Q: The target is a possible rhodanese-related sulfurtransferase from Pseudomonadota.

Target sequence: MKKFDELMNVSSEIKNISVDEAKEKLNDPNVQFIDVRDKNSFESETIGNAVNLERGLLEFYLADGSPLENEMFKKNPDKEYIVFCGLGGQSTLATKTMQDMGIKNVKNMTGGMTAWKDKK

Starting antibody Fv, with heavy (HC) and light (LC) chains each numbered sequentially: VH: QVQLVQSGAEVKKPGSSVKVSCKASGGKFSYDGFSWVRQAPGQGLEYLGWIVLHTASIKYNEKFKGRVTITADKSTSTAYMELSSLRSEDTAVYYCARSKGGSSTYDPMAYWGQGTMVTVSS VL: DVVMTQSPLSLPVTLGQPASISCRSSQSFPKFLGHILLYWFQQRPGQSPRRLIYKASDRSSGVPDRFSGSGSGTDFTLKISRVEAEDVGVYYCMQSLYSPETFGQGTKLEIK

Co-folded model of the target and the binder:
């Protein structure tokens, strides 16, 4: 079985963005926040106009011809996508998945919602 | 109790547009998929498209060549379907239908509105 | 588009007797997340459609157990074990695996 350290080494294969930098982009029309948490977490509190794409279904939202295909990525191929979860772990893996599926400009927000809320 | 209440019947001239509303109660509006289906007099059912608000997912039946616009308003729990450039062939009853589970794919069209008659005549 | 072909298109049935409606797809249906994305709807005269069956074989809430769905691949069946007077109407199959979603042409069930 793959070790946890090996799993999380994917962080070096993706682009990351700090909470401070992500906050500067909150109202940028060329930026879309992606919340990969469950529906209850998203409905409780999320960032701006984030779209909820649960991590467990992510590939099905991205895959061409999937019954769950979300067309936003085809329609907006040049947008910057900022991916987050609660602590940044799940979104690290989600960001790698999105890159591998062909998304050009995707970043993981390090620290997730926890870090987002701590910087008041 | 899940309920879907649609706007009233409309009579339209060719070339105009119609916007049908579908007010939802019960459940989580943002999570459910809302599908639009029409039925011409004496004919079968025809799919138009669907929306899921929390995923920002919208899909259309491309046979309508961009004449259909589907939207939703969370603050009023209302889904909308607008059909433009109306033709006499668009005369039909228009239904909204609501899924469970946040996608029309998993558990589609579990609940149906009462239908809205749209008549296109000159 | 996936074509859903129903047979028969008209089905006269004697009260209390079984009825069977066939739905054949132009493409085979692999499971999506363990489910067959095929459905059956009933439309009584003057009413909105009502979903009877989802996942090919699961009854929707409030649907009597005399209704059953079965099938896989390209061939699907809706059965009514004992037809009652309130079963008069038009029955549609539908698929949601392939975009766009498509309905069968309908089967009109009538009492002889």
């Amino acid at each position: 079985m793959k070790k946890f350290d090996e799993l999380m080494n994917v962080s070096s294969e993706i682009k990351n963005i700090s909470v401070d930098e992500a906050k500067e982009k909150l109202n940028d029309p060329n930026v879309q926040f992606i919340d990969v948490r469950d529906k209850n977490s998203f409905e409780s509190e999320t960032i701006g106009n984030a779209v909820n794409l649960e991590r467990g279904l992510l590939e099905f939202y991205l895959a061409d011809g999937s019954p769950l295909e979300n067309e936003m990525f085809k329609k907006n191929p040049d947008k910057e996508y900022i991916v987050f979860c609660g602590l940044g772990g799940q979104s690290t893996l989600a960001t790698k998945t999105m890159q591998d599926m062909g998304i050009k400009n995707v970043k993981n927000m390090t620290g997730g919602m926890t870090a987002w809320k701590d910087k008041k | 109790q899940v309920q879907l209440v649609q706007s009233g019947a409309e009579v339209k001239k060719p070339g105009s547009s119609v916007k049908v509303s579908c007010k939802a109660s019960g459940g989580k509006f943002s999570y459910d998929g809302f599908s639009w289906v029409r039925q011409a007099p004496g004919q079968g059912l025809e799919y138009l498209g669907w929306i899921v608000l929390h995923t920002a997912s919208i899909k259309y039946n491309e046979k309508f060549k961009g004449r259909v616009t589907i939207t939703a308003d969370k603050s009023t729990s209302t889904a909308y379907m607008e059909l433009s450039s109306l033709r006499s062939e668009d005369t039909a009853v228009y239904y909204c239908a609501r899924s469970k589970g946040g996608s029309s794919t998993y558990d589609p069209m579990a609940y149906w509105g009462q239908g809205t008659m749209v008549t296109v005549s000159s | 588009d996936v074509v859903m072909t129903q047979s028969p298109l008209s089905l006269p049935v004697t009260l209390g007797q079984p009825a069977s409606i066939s739905c054949r797809s132009s493409q085979s249906f692999p499971k999506f997340l363990g489910h067959i994305l095929l459905y059956w709807f009933q439309q009584r005269p003057g009413q909105s459609p009502r979903r009877l069956i989802y996942k090919a074989s699961d009854r929707s809430s409030g649907v009597p157990d005399r209704f059953s769905g079965s099938g896989s691949g390209t061939d699907f069946t809706l059965k009514i074990s004992r037809v009652e007077a309130e079963d008069v109407g038009v029955y549609y199959c539908m698929q949601s695996l392939y975009s766009p979603e498509t309905f069968g042409q309908g089967t009109k069930l009538e009492i002889k």

A: Every structure and outcome here is a computed prediction, not a laboratory measurement.

Q: Can the first trial, LC L33M with LC S96I, be regarded as beneficial for engaging the target?

A: No, it is predicted to be detrimental. In the starting design, LC L33 in CDR-L1 rests against target F60, and LC S96 in CDR-L3 grazes target P67. The variant cannot be placed reliably on the target, so its contacts are unknown, and neither mutation can be blamed alone. The starting design stays.

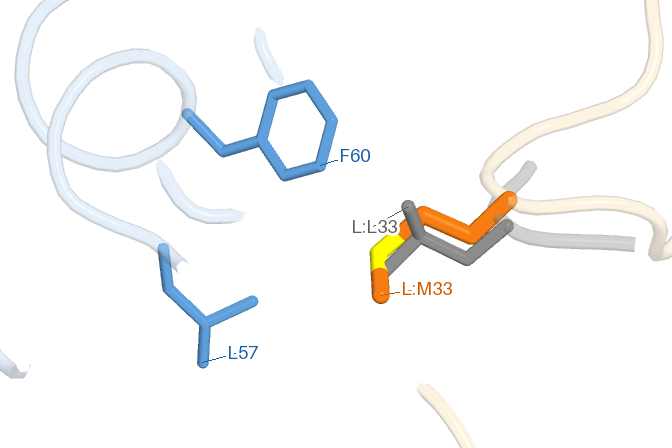
LC L33M is shown near target L57 and F60, with the old side chain gray, the new one orange and target residues blue. Only one of the repeated predictions is pictured each time, with dashes for its possible hydrogen bonds; the text goes by what most predictions agree on, which may be fewer bonds.

Q: Is the binder improved by HC T55Q together with HC T105V?

A: It appears so in the predictions, and both are kept. In CDR-H2, HC Q55 retains threonine's packing against target L53 and Y61 and its backbone hydrogen bond to target N70, while adding a hydrogen bond to Y61. In CDR-H3, HC V105 gives up a hydrogen bond to the backbone of target P67 but now touches L68 as well as P67. HC S57 also loses its hydrogen bond to target N70. Glutamine's longer reach, valine's nonpolar surface or both could explain the gain.

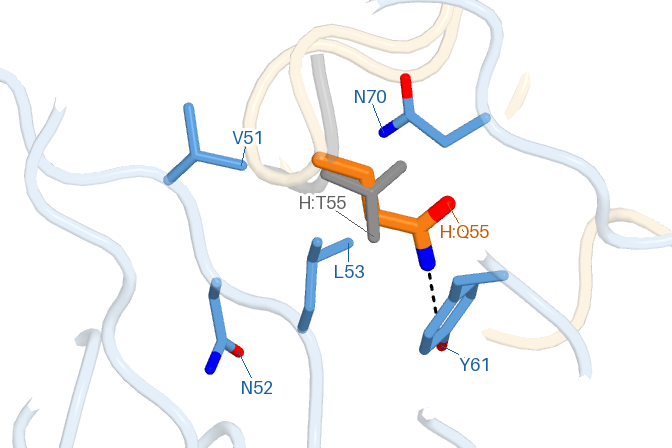
HC T55Q is shown with target L53, Y61 and N70.

Q: What happens to binding if we add HC S57N?

A: Predicted binding improves, and the mutation is carried forward. The serine, in CDR-H2, only brushes target E69 and N70. Asparagine settles against N70 and hydrogen-bonds to the backbone of target L68, while HC K59 gains contact with target E71. The longer amide probably spans a gap that serine cannot.

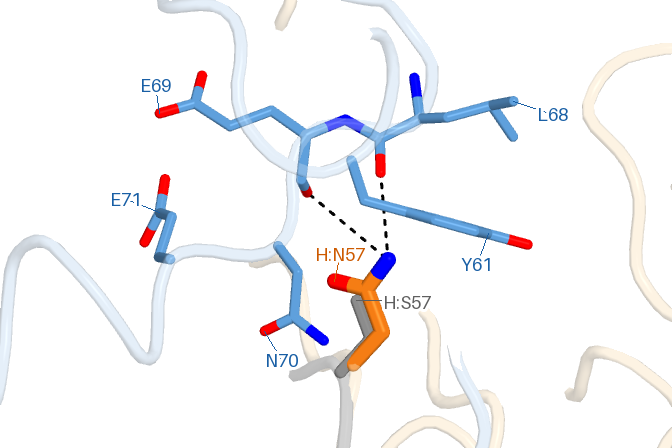
HC S57N is shown with target L68, E69, N70 and E71.

Q: Tell me whether the LC L37Y variant gains or loses affinity.

A: It is predicted to lose affinity, so leucine stays. This CDR-L1 leucine lies against target P67, whereas tyrosine finds no consistent contact. HC K59 also loses touch with target E71. The ring may be too bulky for the space beside the proline.

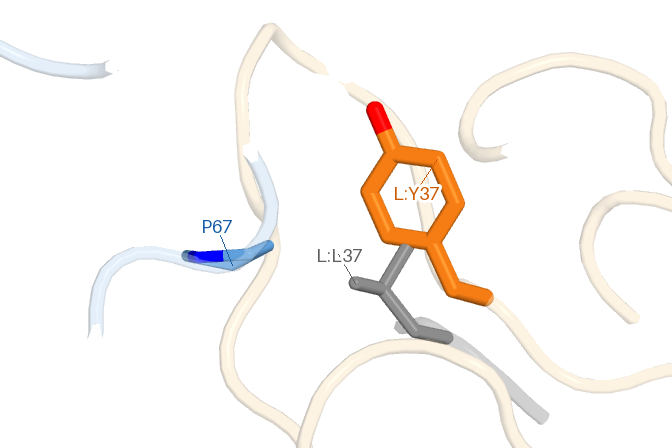
LC L37Y is shown with target P67.

Q: Does LC F32M improve binding, or is it a liability?

A: It's a major predicted liability and is dropped. LC F32 in CDR-L1 covers a nonpolar patch formed by target F60, P67 and L68. Methionine reaches the first two but misses L68, suggesting that a flexible chain is a poor substitute for a broad, rigid ring here.

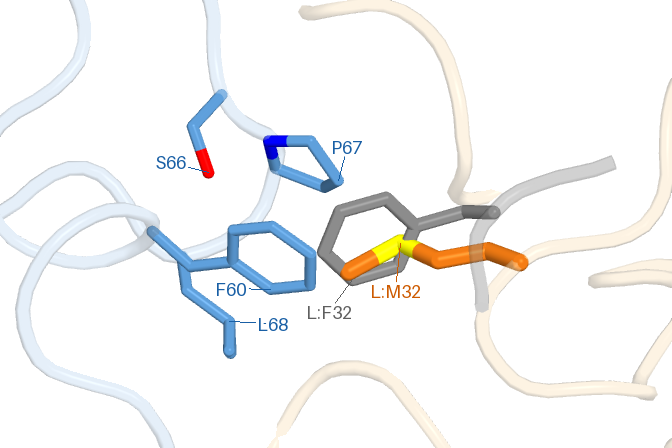
LC F32M is shown with target F60, P67 and L68.

Q: Can HC Y31T with LC L97F be considered beneficial?

A: Yes, the pair is predicted to help, giving a new best design so far. In CDR-H1, HC T31 still sits against target K39 and E43, although tyrosine's hydrogen bonds to their backbone are gone. In CDR-L3, LC F97 makes fuller contact with target P67 than leucine does. HC H54 also gains a hydrogen bond to target N52. This trial alone cannot divide the credit.

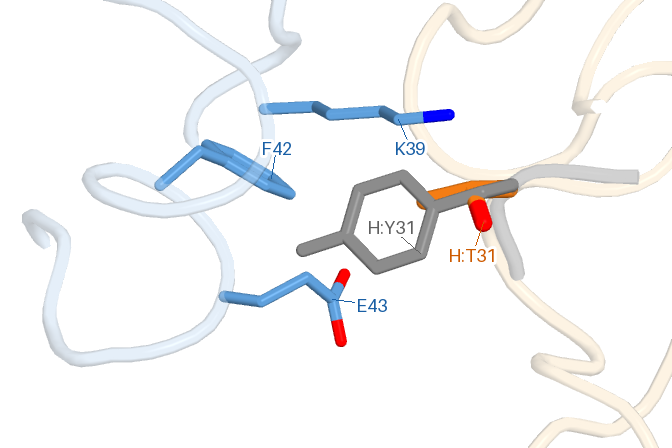
HC Y31T is shown with target K39, F42 and E43.

Q: Is that design improved by HC A56E plus LC L33Y?

A: It appears not; modelled binding worsens, and neither is kept. HC residue 56 in CDR-H2 still meets target V51, and LC residue 33 still meets target F60, so the contacts do not explain the decline. Both mutations put polar groups near nonpolar partners, which might be costly at either site.

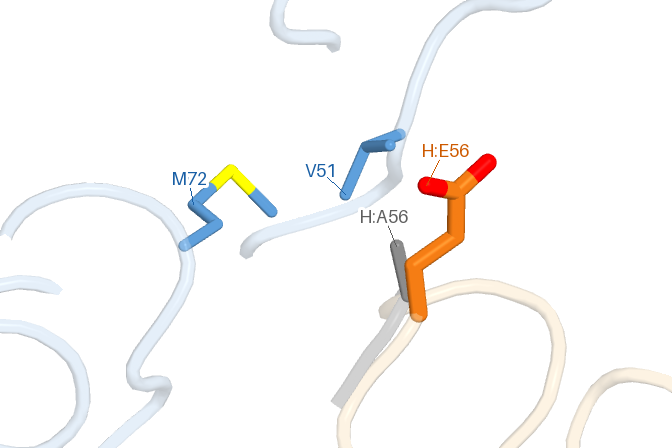
HC A56E is shown with target V51 and M72.

Q: What happens if we go back to leucine with LC F97L?

A: Nothing really; predicted binding is roughly unchanged, and LC F97 stays. Leucine only skims target P67, so the ring's closer contact seems to add little. That points to HC Y31T as the likely source of the earlier paired gain.

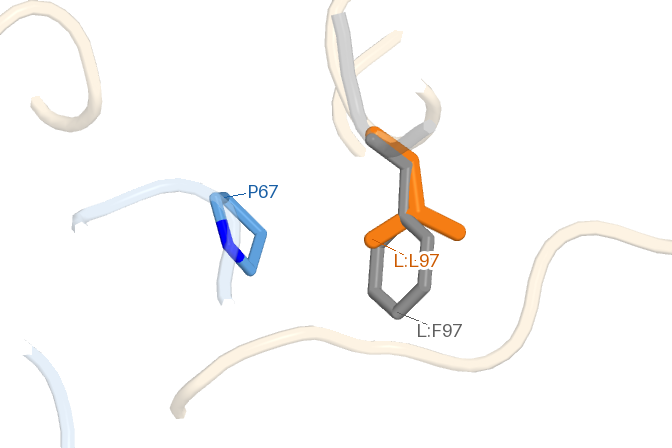
LC F97L is shown with target P67.

Q: Does the variant with HC Q55Y and LC F97N gain or lose affinity?

A: It loses a great deal of predicted affinity and is set aside. In the best design so far, HC Q55 engages target L53, Y61 and N70, and LC F97 meets target P67. No trustworthy bound arrangement emerges for comparison. Tyrosine might crowd the glutamine's site, but its effect cannot be separated from asparagine's.

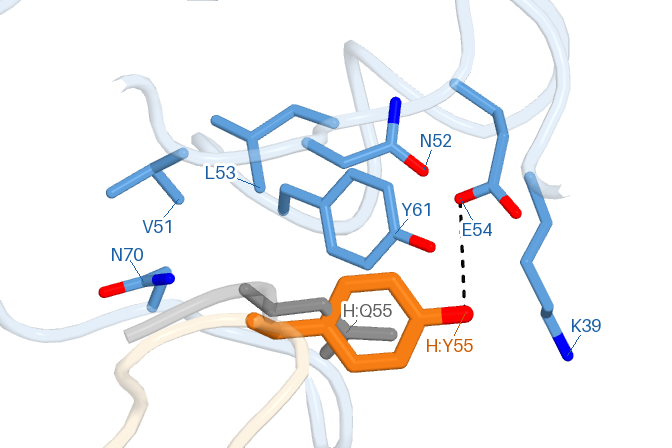
HC Q55Y is shown with target L53, Y61 and N70.

Q: Does HC N57D help binding, or is it a liability?

A: It's predicted to be a severe liability, so asparagine remains. Aspartate still touches target N70 but loses the hydrogen bond to the backbone of target L68, and HC K59 loses contact with target E69. Although similar in shape to asparagine, charged aspartate cannot donate a hydrogen bond to a backbone carbonyl. Target E69 and E71 may also repel it.

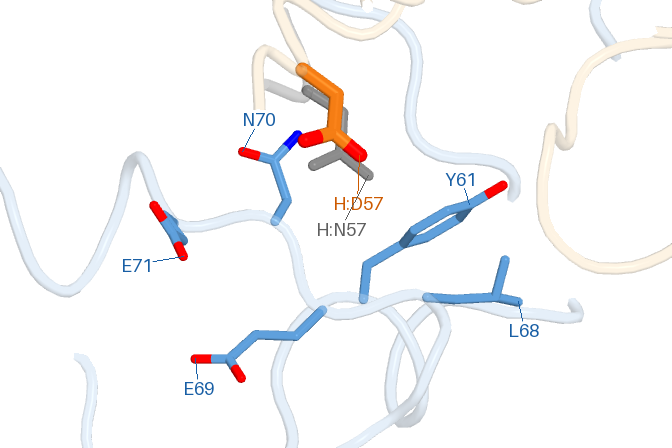
HC N57D is shown with target L68, E69, N70 and E71.

Q: Can HC A56N be regarded as beneficial?

A: No, it is computed to be inconsequential, and alanine is retained. Both side chains lean on target V51. There seems to be room for a somewhat larger neutral residue, but the amide finds no new partner.

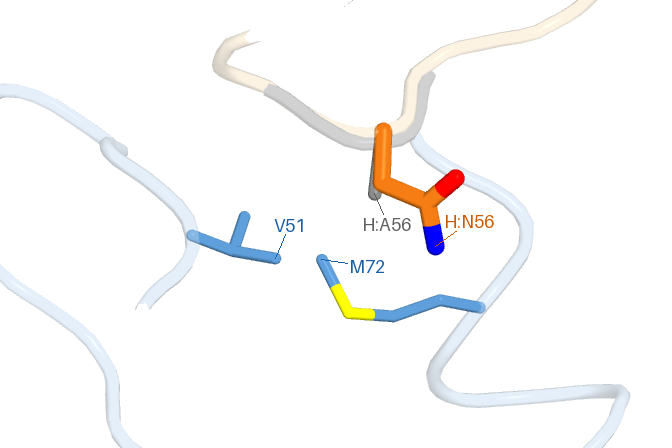
HC A56N is shown with target V51 and M72.

Q: Is the binder improved by LC F32Y with LC F97D?

A: It appears not; predicted binding worsens sharply, and both are discarded. LC Y32 keeps target F60 but loses P67 and L68, while LC D97 hardly reaches P67. The disruption spreads: LC L37 parts from target P67, and HC K59 from target E69 and E71. A hydroxyl at the nonpolar patch or a negative charge near this acidic loop could be responsible.

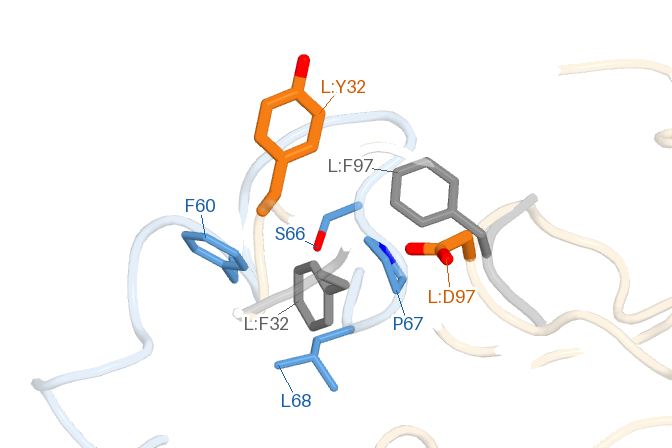
LC F32Y and LC F97D are shown with target F60, P67 and L68.

Q: What happens to binding if we go with HC H54S?

A: It stays about the same in the predictions, and histidine is kept. Serine at this CDR-H2 position loses histidine's packing and side-chain hydrogen bond with target N52. It preserves contact with target F42 and the backbone-to-backbone hydrogen bond with N52. That bond needs no particular side chain, which may explain the tolerance.

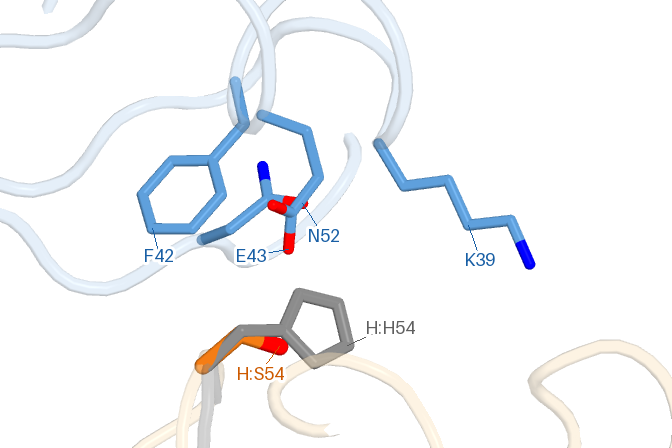
HC H54S is shown with target F42 and N52.

Q: Tell me whether the HC T31L variant gains or loses affinity.

A: It gains predicted affinity and is adopted. Leucine meets the same target helix residues as threonine, K39 and E43, so no new partner accounts for the gain. It may fit the nonpolar stems of those charged side chains better than either short threonine or bulky tyrosine.

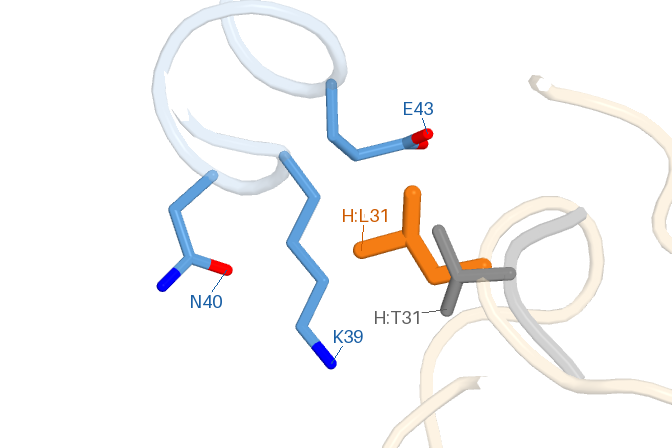
HC T31L is shown with target K39, N40 and E43.

Q: Which design is best overall?

A: The one carrying HC Y31L, T55Q, S57N and T105V, plus LC L97F. Its predicted binding is far better than the starting design's, and its interface is modelled with confidence.

Final sequence: VH: QVQLVQSGAEVKKPGSSVKVSCKASGGKFSLDGFSWVRQAPGQGLEYLGWIVLHQANIKYNEKFKGRVTITADKSTSTAYMELSSLRSEDTAVYYCARSKGGSSVYDPMAYWGQGTMVTVSS VL: DVVMTQSPLSLPVTLGQPASISCRSSQSFPKFLGHILLYWFQQRPGQSPRRLIYKASDRSSGVPDRFSGSGSGTDFTLKISRVEAEDVGVYYCMQSFYSPETFGQGTKLEIK

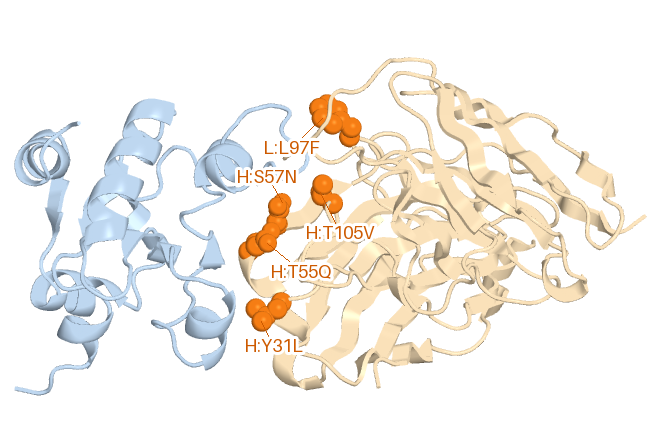
The whole final complex is shown with the target pale blue, the binder pale orange and side chains that differ from the start as orange spheres.

Q: What does this target want from a binder?

A: The predictions favor nonpolar cover over target F60, P67 and L68, most clearly phenylalanine at LC 32 and leucine at LC 37. LC L33 and HC V105 share that patch, though neither position is varied alone.

Nearby, they favor neutral amides: asparagine at HC 57 to bond with the backbone of target L68 and, with less certain individual credit, glutamine at HC 55 to reach target Y61. Leucine does best at HC 31, against target K39 and E43. Lysines complement the target's acidic residues in the final model, with HC K59 beside E69 and E71 and framework HC K74 forming a salt bridge to E43.

There is latitude for histidine or serine at HC 54, alanine or asparagine at HC 56, and phenylalanine or leucine at LC 97. The predictions argue most directly against aspartate at HC 57, methionine at LC 32 and tyrosine at LC 37. More tentatively, the paired trials discourage adding polar or acidic groups around the nonpolar patch.